Antibody mutations at the surface of a Lokiarchaeota leucine-rich repeat protein

The target is a leucine-rich repeat domain-containing protein from Candidatus Lokiarchaeota archaeon, possibly just one domain of it. The site spans several strands and their adjoining loops, mixing hydrophobic, polar and charged side chains.

Target sequence: MSDIKFVEYKGVKYKILSDPDHMDFLNLSGLDIEDITDVKNLEKVKNLKSLILKDNRITKIAGLGNLMDLEYLILNGNNIRKIEGLDKLKS

The binder is an antibody Fv, and it starts as: VH: EVQLQQSGGELAKPGASVKMSCKSSGYTPTNILMHWAKQAAGAGLEWIGYINANSGYTAYNAAFKGKATLAADKSSSTAYMAAAALTSEDSAVYYCARQDYTALRYWGQGTTLTVSS VL: DVLMTQAPLTLPVSLGDQASISCRSSQALPESLAKMFLEWYLQKPGQSPALLIYKVSKLASGVPDRFSGSGSGTDFTLKISRVEAEDLGVYYCFQGIYTPYTFGGGTKLEIK

Co-folded model of the target and the binder:
Amino acid sequence: MSDIKFVEYKGVKYKILSDPDHMDFLNLSGLDIEDITDVKNLEKVKNLKSLILKDNRITKIAGLGNLMDLEYLILNGNNIRKIEGLDKLKS
Amino acid sequence: EVQLQQSGGELAKPGASVKMSCKSSGYTPTNILMHWAKQAAGAGLEWIGYINANSGYTAYNAAFKGKATLAADKSSSTAYMAAAALTSEDSAVYYCARQDYTALRYWGQGTTLTVSS
Amino acid sequence: DVLMTQAPLTLPVSLGDQASISCRSSQALPESLAKMFLEWYLQKPGQSPALLIYKVSKLASGVPDRFSGSGSGTDFTLKISRVEAEDLGVYYCFQGIYTPYTFGGGTKLEIK
Repeated sequence: MSDIKFVEYKGVKYKILSDPDHMDFLNLSGLDIEDITDVKNLEKVKNLKSLILKDNRITKIAGLGNLMDLEYLILNGNNIRKIEGLDKLKS
Repeated sequence: EVQLQQSGGELAKPGASVKMSCKSSGYTPTNILMHWAKQAAGAGLEWIGYINANSGYTAYNAAFKGKATLAADKSSSTAYMAAAALTSEDSAVYYCARQDYTALRYWGQGTTLTVSS
Repeated sequence: DVLMTQAPLTLPVSLGDQASISCRSSQALPESLAKMFLEWYLQKPGQSPALLIYKVSKLASGVPDRFSGSGSGTDFTLKISRVEAEDLGVYYCFQGIYTPYTFGGGTKLEIK
């Protein structure tokens, strides 16, 4: 079982981190992301509690169905028009 | 230990420009989100904007568009704020603050800008 | 812009008193977003601001449990159960939800 500790967007690796309350989070704010599926390895991440996609250009929520532990998905500052792939998430 | 070290105080004449810096040391997150705030003497905090050092993305308070310009150099872990066309109303302490998760957890010591009358 | 209005502007106390500081937003803040981006900062005399409370109610590392935060919608509150001398300074609420992000006007906690 692989335990991926980073994702990649436009050639830059972004690590999954823990905050002081022991929450695994990934902050991808302010990266001009238009399509969440362009974030490589995101579908392979395990145990991620919080995904922050604030202040991007996202119009569609897709590609998140494998994030089974996700409790917080932060999308403010985007232009969301369509939500897909959330039927497997418990929160 | 994470520290944000800001550049030294500035004394400027009206109409001039200044550029101040904020250097991160210690643990550095992959996605560097640097915020800036102004505090005039005896006044509260006013959010100026932030820059993502990786992408160059900026968001500005409209009150500071045209006044402030944010930049960053990821290789040196340094963010910059330039201010142009200075007046006495720009005299203030300017803080940088780094957002790692959701909040502004780390703050610089402040840079005091004094614009002469 | 979302205006954050704090009350009182100055809060004189005796050491050991309970203190309560109000922060009201000019529009309702969605609960899920406030639970991520509504914060309180303390600026002690001569110091930089420091994170005190985040996610409405979570204490930052090293903040004693005499501090608490609560609220929803337009109304957010910071409470100190027993004020100590190290608690003196100016308290700011902050919303990082809608640009421009905004601080409250500040509440100065001081000794009577």

Binder residues are marked HC (heavy chain) or LC (light chain), and unmarked residues belong to the target. Numbering runs sequentially along each chain. All structures and effects here are computed predictions, and none has been measured. Each mutant is built on and compared with the working design, meaning the best one so far.

The first mutant is LC p.Thr99Lys, and the predicted effect is positive. Threonine at this CDR-L3 position has no stable contact with the target, whereas the longer, positively charged lysine forms a salt bridge with Asp55. That new charge pair is the likely source of the gain, and the mutation stays.

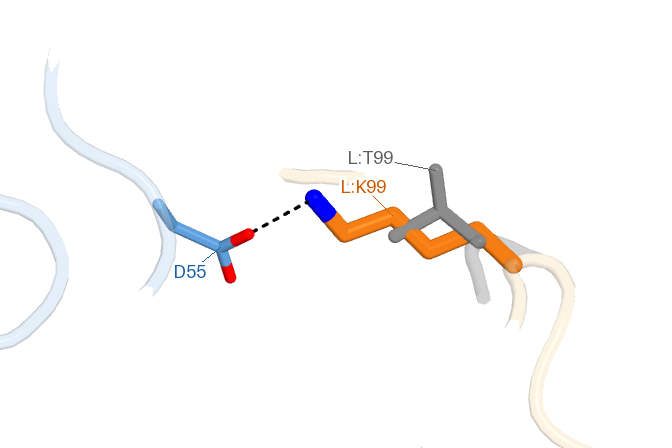
LC p.Thr99Lys beside Asp55, with the old side chain gray, the new one orange and target residues blue. The close-ups each come from a single predicted structure, whose polar contacts are dashed; the text goes by what most predictions agree on, which may be fewer bonds.

Combining LC p.Leu33Asp with LC p.Ala60Val has a positive predicted effect. In CDR-L1, leucine rests against Asn76, while aspartate hydrogen bonds to it, plausibly a better match for a polar amide. In CDR-L2, valine just grazes Asp21, where alanine has no lasting contact. Their contributions cannot be separated, and both join the working design.

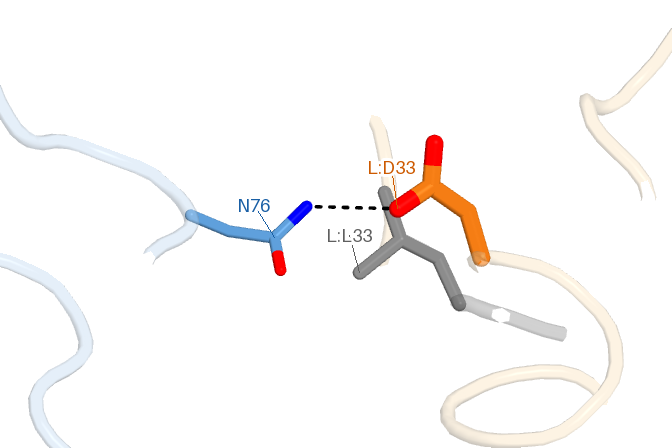
LC p.Leu33Asp beside Asn76.

For HC p.Tyr27Phe with HC p.Tyr101Val, the predicted effect is strongly negative. Either ring at HC 27 lies against Leu17. In CDR-H3, HC Tyr101 contacts His22, Phe25, Ser50 and Ile52, and hydrogen bonds to Ser50 and, through its backbone, to Asn27. Valine loses Ser50 and the Asn27 bond, making this smaller side chain the likelier culprit. Neither mutation is kept.

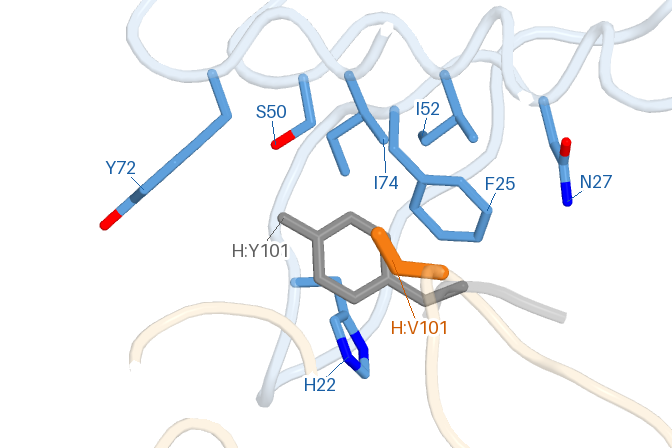
HC p.Tyr101Val among His22, Phe25, Asn27, Ser50 and Ile52.

Next come HC p.Tyr101Trp and HC p.Arg105Tyr, whose joint predicted effect is negative. Tryptophan keeps Phe25 but trades tyrosine's other partners for Asp19 and Met23, suggesting that the larger ring sits differently. HC 105, also in CDR-H3, loses its faint contact with Asp21, and the HC Asp100 backbone no longer bonds to Asn27. Either mutation could be responsible, and both are dropped.

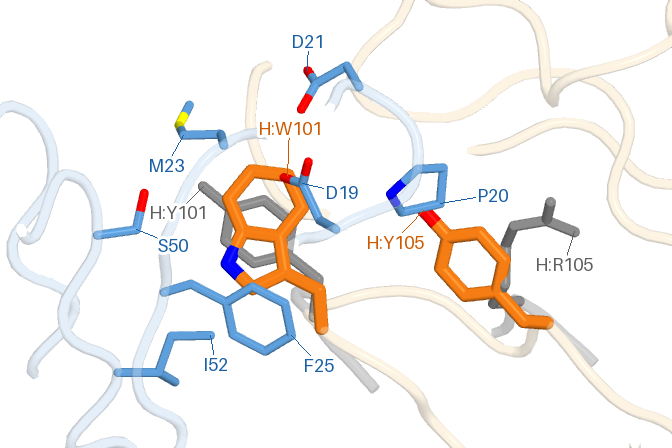
HC p.Tyr101Trp and HC p.Arg105Tyr with Asp19, Asp21, Met23 and Phe25.

LC p.Phe37Tyr plus LC p.Tyr101Arg gives a large negative predicted effect. The CDR-L1 ring at LC 37 sits against Lys54 and Ile74 with or without a hydroxyl. At LC 101 in CDR-L3, however, a hydrogen bond to Lys54 gives way to a positive charge close to that lysine. Repulsion is a reasonable suspect, although HC Asn31 also loses its hold on Ser29 and Leu31. The working design is unchanged.

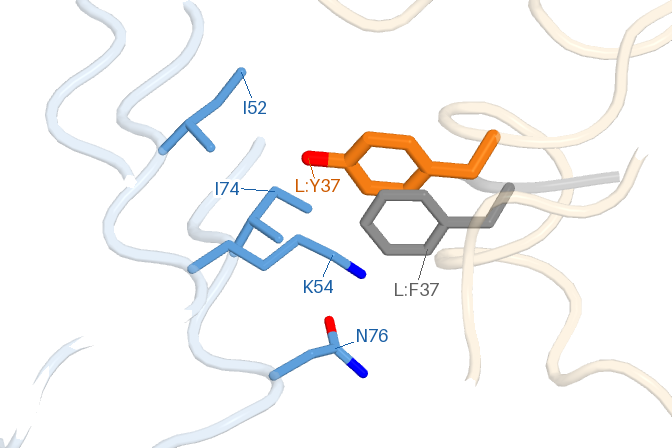
LC p.Phe37Tyr near Lys54 and Ile74.

With HC p.Thr30Lys, the predicted effect is strongly negative. Both side chains at this CDR-H1 position touch Tyr14. Elsewhere, the HC Tyr101 backbone loses its bond to Asn27, but new contacts appear, including a hydrogen bond from HC Asn54 to Tyr14. These shifts do not clearly explain so large a drop. Threonine remains in the working design.

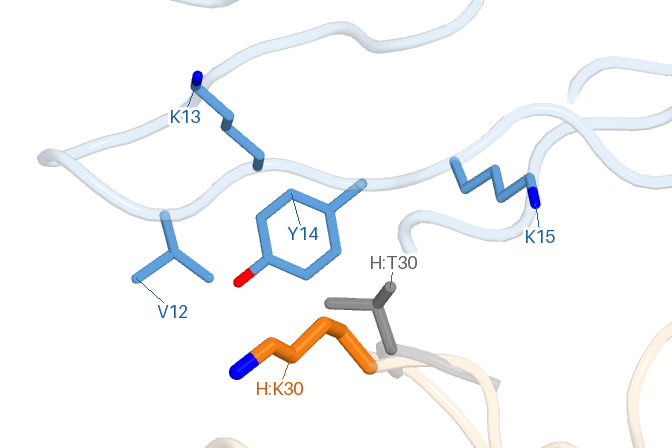
HC p.Thr30Lys near Val12 and Tyr14.

The predicted effect of HC p.Gln99Glu together with LC p.Tyr54His is positive. Glutamine in CDR-H3 only brushes Asn27, while glutamate hydrogen bonds to it and forms a salt bridge with Lys54. At LC 54, a framework position, histidine still touches His22 but gives up tyrosine's hydrogen bonds to His22 and the Asp21 backbone. LC Gly96 and LC Tyr101 also stop bonding to Lys54. The salt bridge may offset these losses, but the mutations are not tested apart here. Both are carried forward.

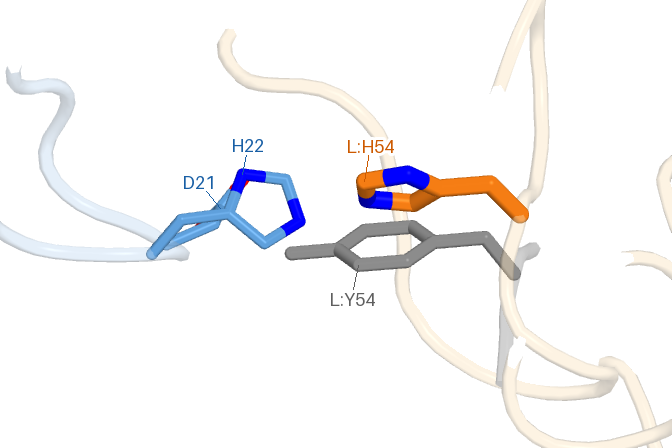
LC p.Tyr54His beside Asp21 and His22.

Pairing HC p.Tyr101Leu with LC p.Asp33Tyr has a strongly negative predicted effect. Leucine retains Phe25 and the backbone bond to Asn27, but loses His22, Ser50 and Ile52. The new LC tyrosine lies against Ile74 and Asn76, replacing aspartate's hydrogen bond to Asn76. Both changes remove polar interactions, so either may contribute, and neither is retained.

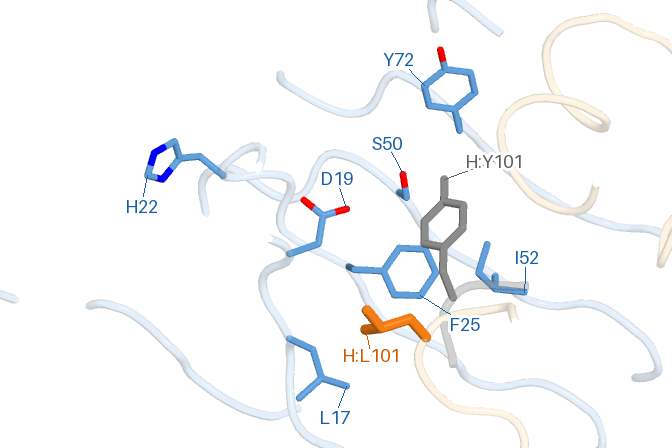
HC p.Tyr101Leu among His22, Phe25, Ser50 and Ile52.

When HC p.Thr30Lys is combined with HC p.Tyr57Ile, the predicted effect is positive. HC Thr30 now sits against Leu17, and lysine instead contacts Val12 and Tyr14. In CDR-H2, isoleucine exchanges tyrosine's Gly30 and Asp55 contacts for Leu31 and Asp32. Further away, HC Tyr101 reaches Ile74 and HC Arg105 gains a salt bridge to Asp21. The same lysine fares badly alone in an earlier design, so its value seems to depend on the isoleucine, the intervening mutations, or both. The pair enters the working design.

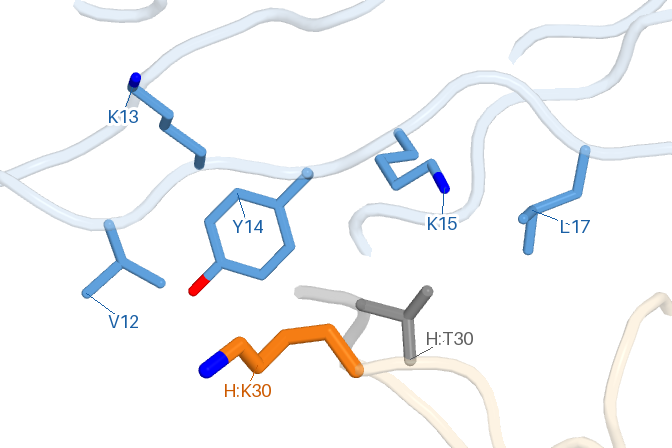
HC p.Thr30Lys with Val12, Tyr14 and Leu17.

HC p.Arg105Glu has a large negative predicted effect. Arginine by now forms salt bridges with Asp19 and Asp21, while glutamate makes only glancing contact with His22. Neighboring contacts go too, including the LC Lys55 hydrogen bond to His22. A carboxylate cannot replace those bridges and is probably unwelcome beside the aspartates, so arginine stays.

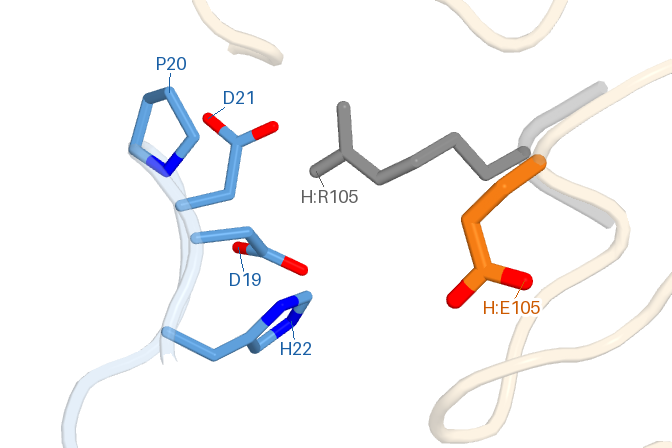
HC p.Arg105Glu near Asp19, Asp21 and His22.

LC p.Val60Ala and LC p.Lys99Thr restore two starting residues, and the predicted effect is strongly negative. The working design has valine grazing Asp21 and lysine bridging to Asp55, but the mutant cannot be placed reliably on the target, so its contacts are unknown. Losing the salt bridge is the more plausible cause, without being isolated. Both reversions are discarded.

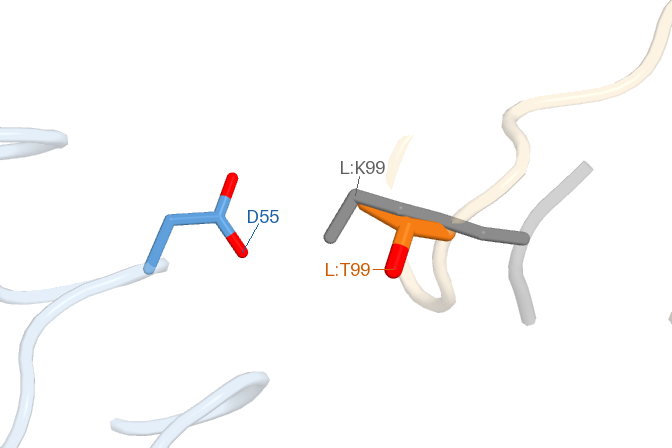
LC p.Lys99Thr with Asp55.

For HC p.Arg105Ala, the predicted effect is strongly negative. Alanine makes no sustained target contact, so the Asp19 and Asp21 bridges vanish, as do backbone hydrogen bonds from HC Asp100 to Asn27 and LC Ser61 to Asp21. Since alanine adds no opposing charge, losing arginine's interactions appears costly in itself. The mutation is not kept.

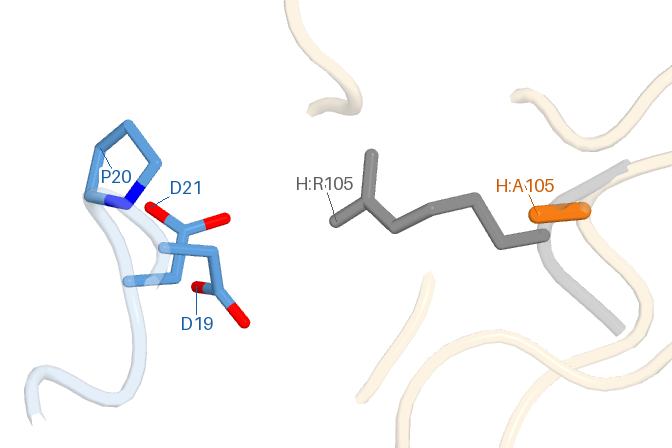
HC p.Arg105Ala near Asp19 and Asp21.

A large negative predicted effect follows from LC p.Asp33Gln with LC p.Lys99Leu. These replace the aspartate that bonds to Asn76 and the lysine that pairs with Asp55, and the modelled complex is too uncertain to read new contacts from. This again points toward LC Lys99 mattering, though the glutamine could share the blame. The working design stands.

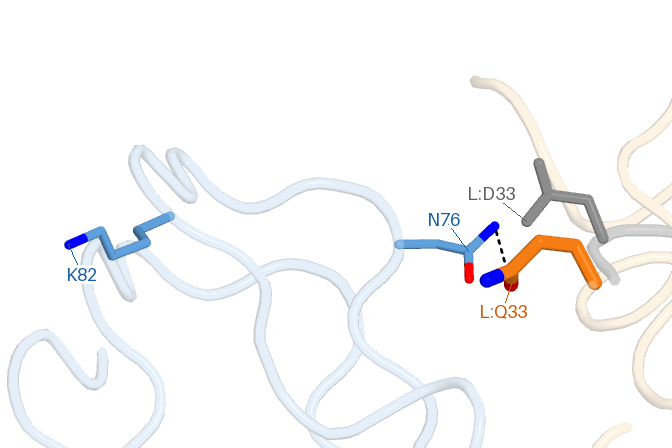
LC p.Asp33Gln with Asn76 and Lys82.

HC p.Asn31Ser is tried alongside LC p.Leu59Tyr, and the predicted effect is strongly negative. In CDR-H1, serine keeps asparagine's Tyr14 contact and its bond to the Asn27 backbone, but loses Leu31 and the bond to the Ser29 backbone. LC 59 in CDR-L2 only skims Asp21 with either residue. The shorter reach of serine is therefore the likelier explanation, and both mutations are left out.

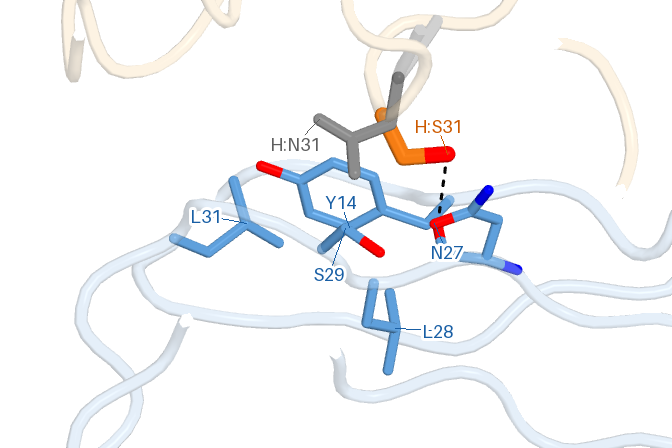
HC p.Asn31Ser among Tyr14, Asn27, Ser29 and Leu31.

The reversion LC p.His54Tyr has a negative predicted effect. Histidine now touches Asp21, while tyrosine also contacts His22 and bonds to the Asp21 backbone. Yet LC Lys55 loses its bond to His22, and HC Tyr101 loses Ile74. The bigger ring may gain contacts at its neighbors' expense. This single change supports histidine in the current design, and it stays.

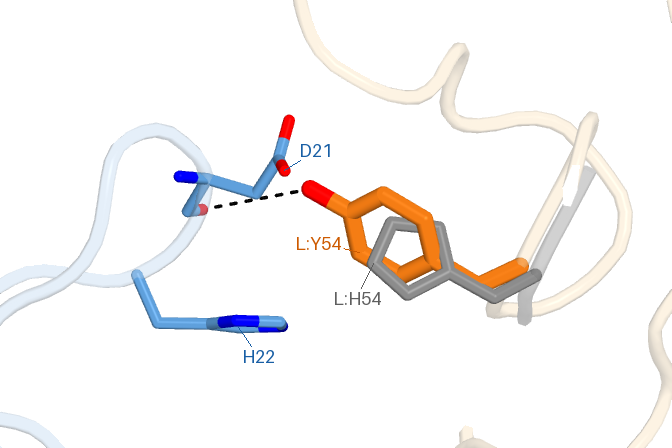
LC p.His54Tyr beside Asp21 and His22.

With HC p.Arg105Tyr alone, the predicted effect is strongly negative. Tyrosine lies against His22 but cannot replace the salt bridges to Asp19 and Asp21, and the HC Asp100 bond to Asn27 disappears. Taken with glutamate and alanine, this suggests that the position needs positive charge and that bulk is no substitute. Arginine is retained.

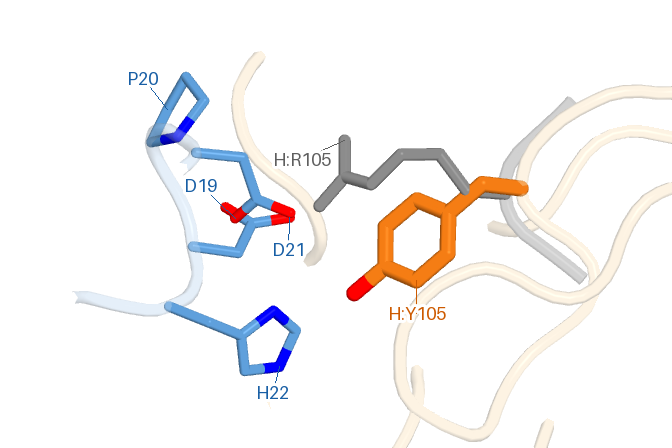
HC p.Arg105Tyr near Asp19, Asp21 and His22.

The predicted effect of HC p.Tyr50Leu is strongly negative. This CDR-H2 tyrosine hydrogen bonds to Asp55, which leucine hardly reaches and has no hydroxyl to engage. The HC Asp100 and LC Ser61 backbone bonds to the target also go, so the change may unsettle the wider fit. Tyrosine stays.

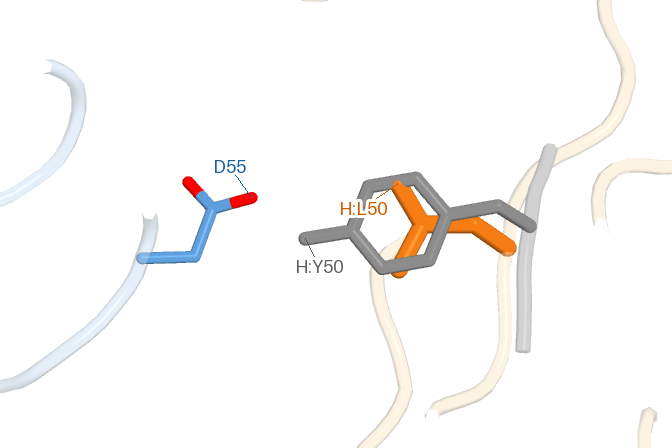
HC p.Tyr50Leu beside Asp55.

The best design overall carries HC p.Thr30Lys, p.Tyr57Ile and p.Gln99Glu, plus LC p.Leu33Asp, p.Tyr54His, p.Ala60Val and p.Thr99Lys. It is predicted to be far better than the start, with a confidently modelled interface.

Final sequence: VH: EVQLQQSGGELAKPGASVKMSCKSSGYTPKNILMHWAKQAAGAGLEWIGYINANSGITAYNAAFKGKATLAADKSSSTAYMAAAALTSEDSAVYYCAREDYTALRYWGQGTTLTVSS VL: DVLMTQAPLTLPVSLGDQASISCRSSQALPESDAKMFLEWYLQKPGQSPALLIHKVSKLVSGVPDRFSGSGSGTDFTLKISRVEAEDLGVYYCFQGIYKPYTFGGGTKLEIK

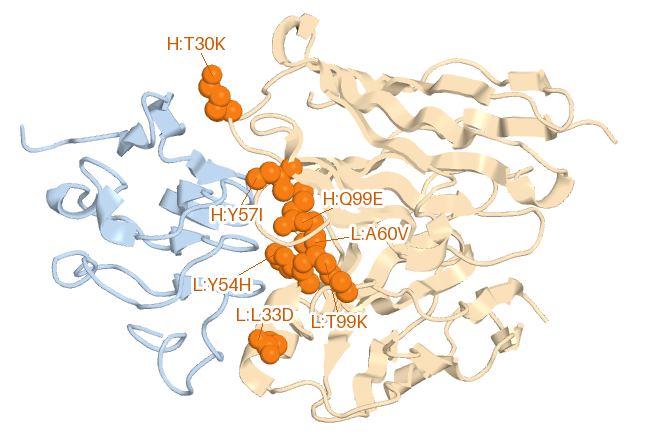
The final complex, with the target pale blue, the binder pale orange and side chains that differ from the start shown as orange spheres.

For this target, the predictions favor matched charges: HC Arg105 against Asp19 and Asp21, LC Lys99 against Asp55 and, less directly tested, HC Glu99 against Lys54. They favor a hydroxyl-bearing ring at HC 50 for Asp55, and the compact LC His54 beside Asp21. Evidence from paired mutations also supports HC Tyr101 over Phe25 and Ile52 with its hydroxyl at Ser50, HC Asn31 against the Asn27 and Ser29 backbone, and LC Asp33 at Asn76. HC Lys30 is supported only in the later design containing HC Ile57. The predictions argue against stripping positive charge from HC 105 or LC 99, placing it beside Lys54, or swapping the HC 50 and HC 101 tyrosines for side chains that lose their hydrogen bonds.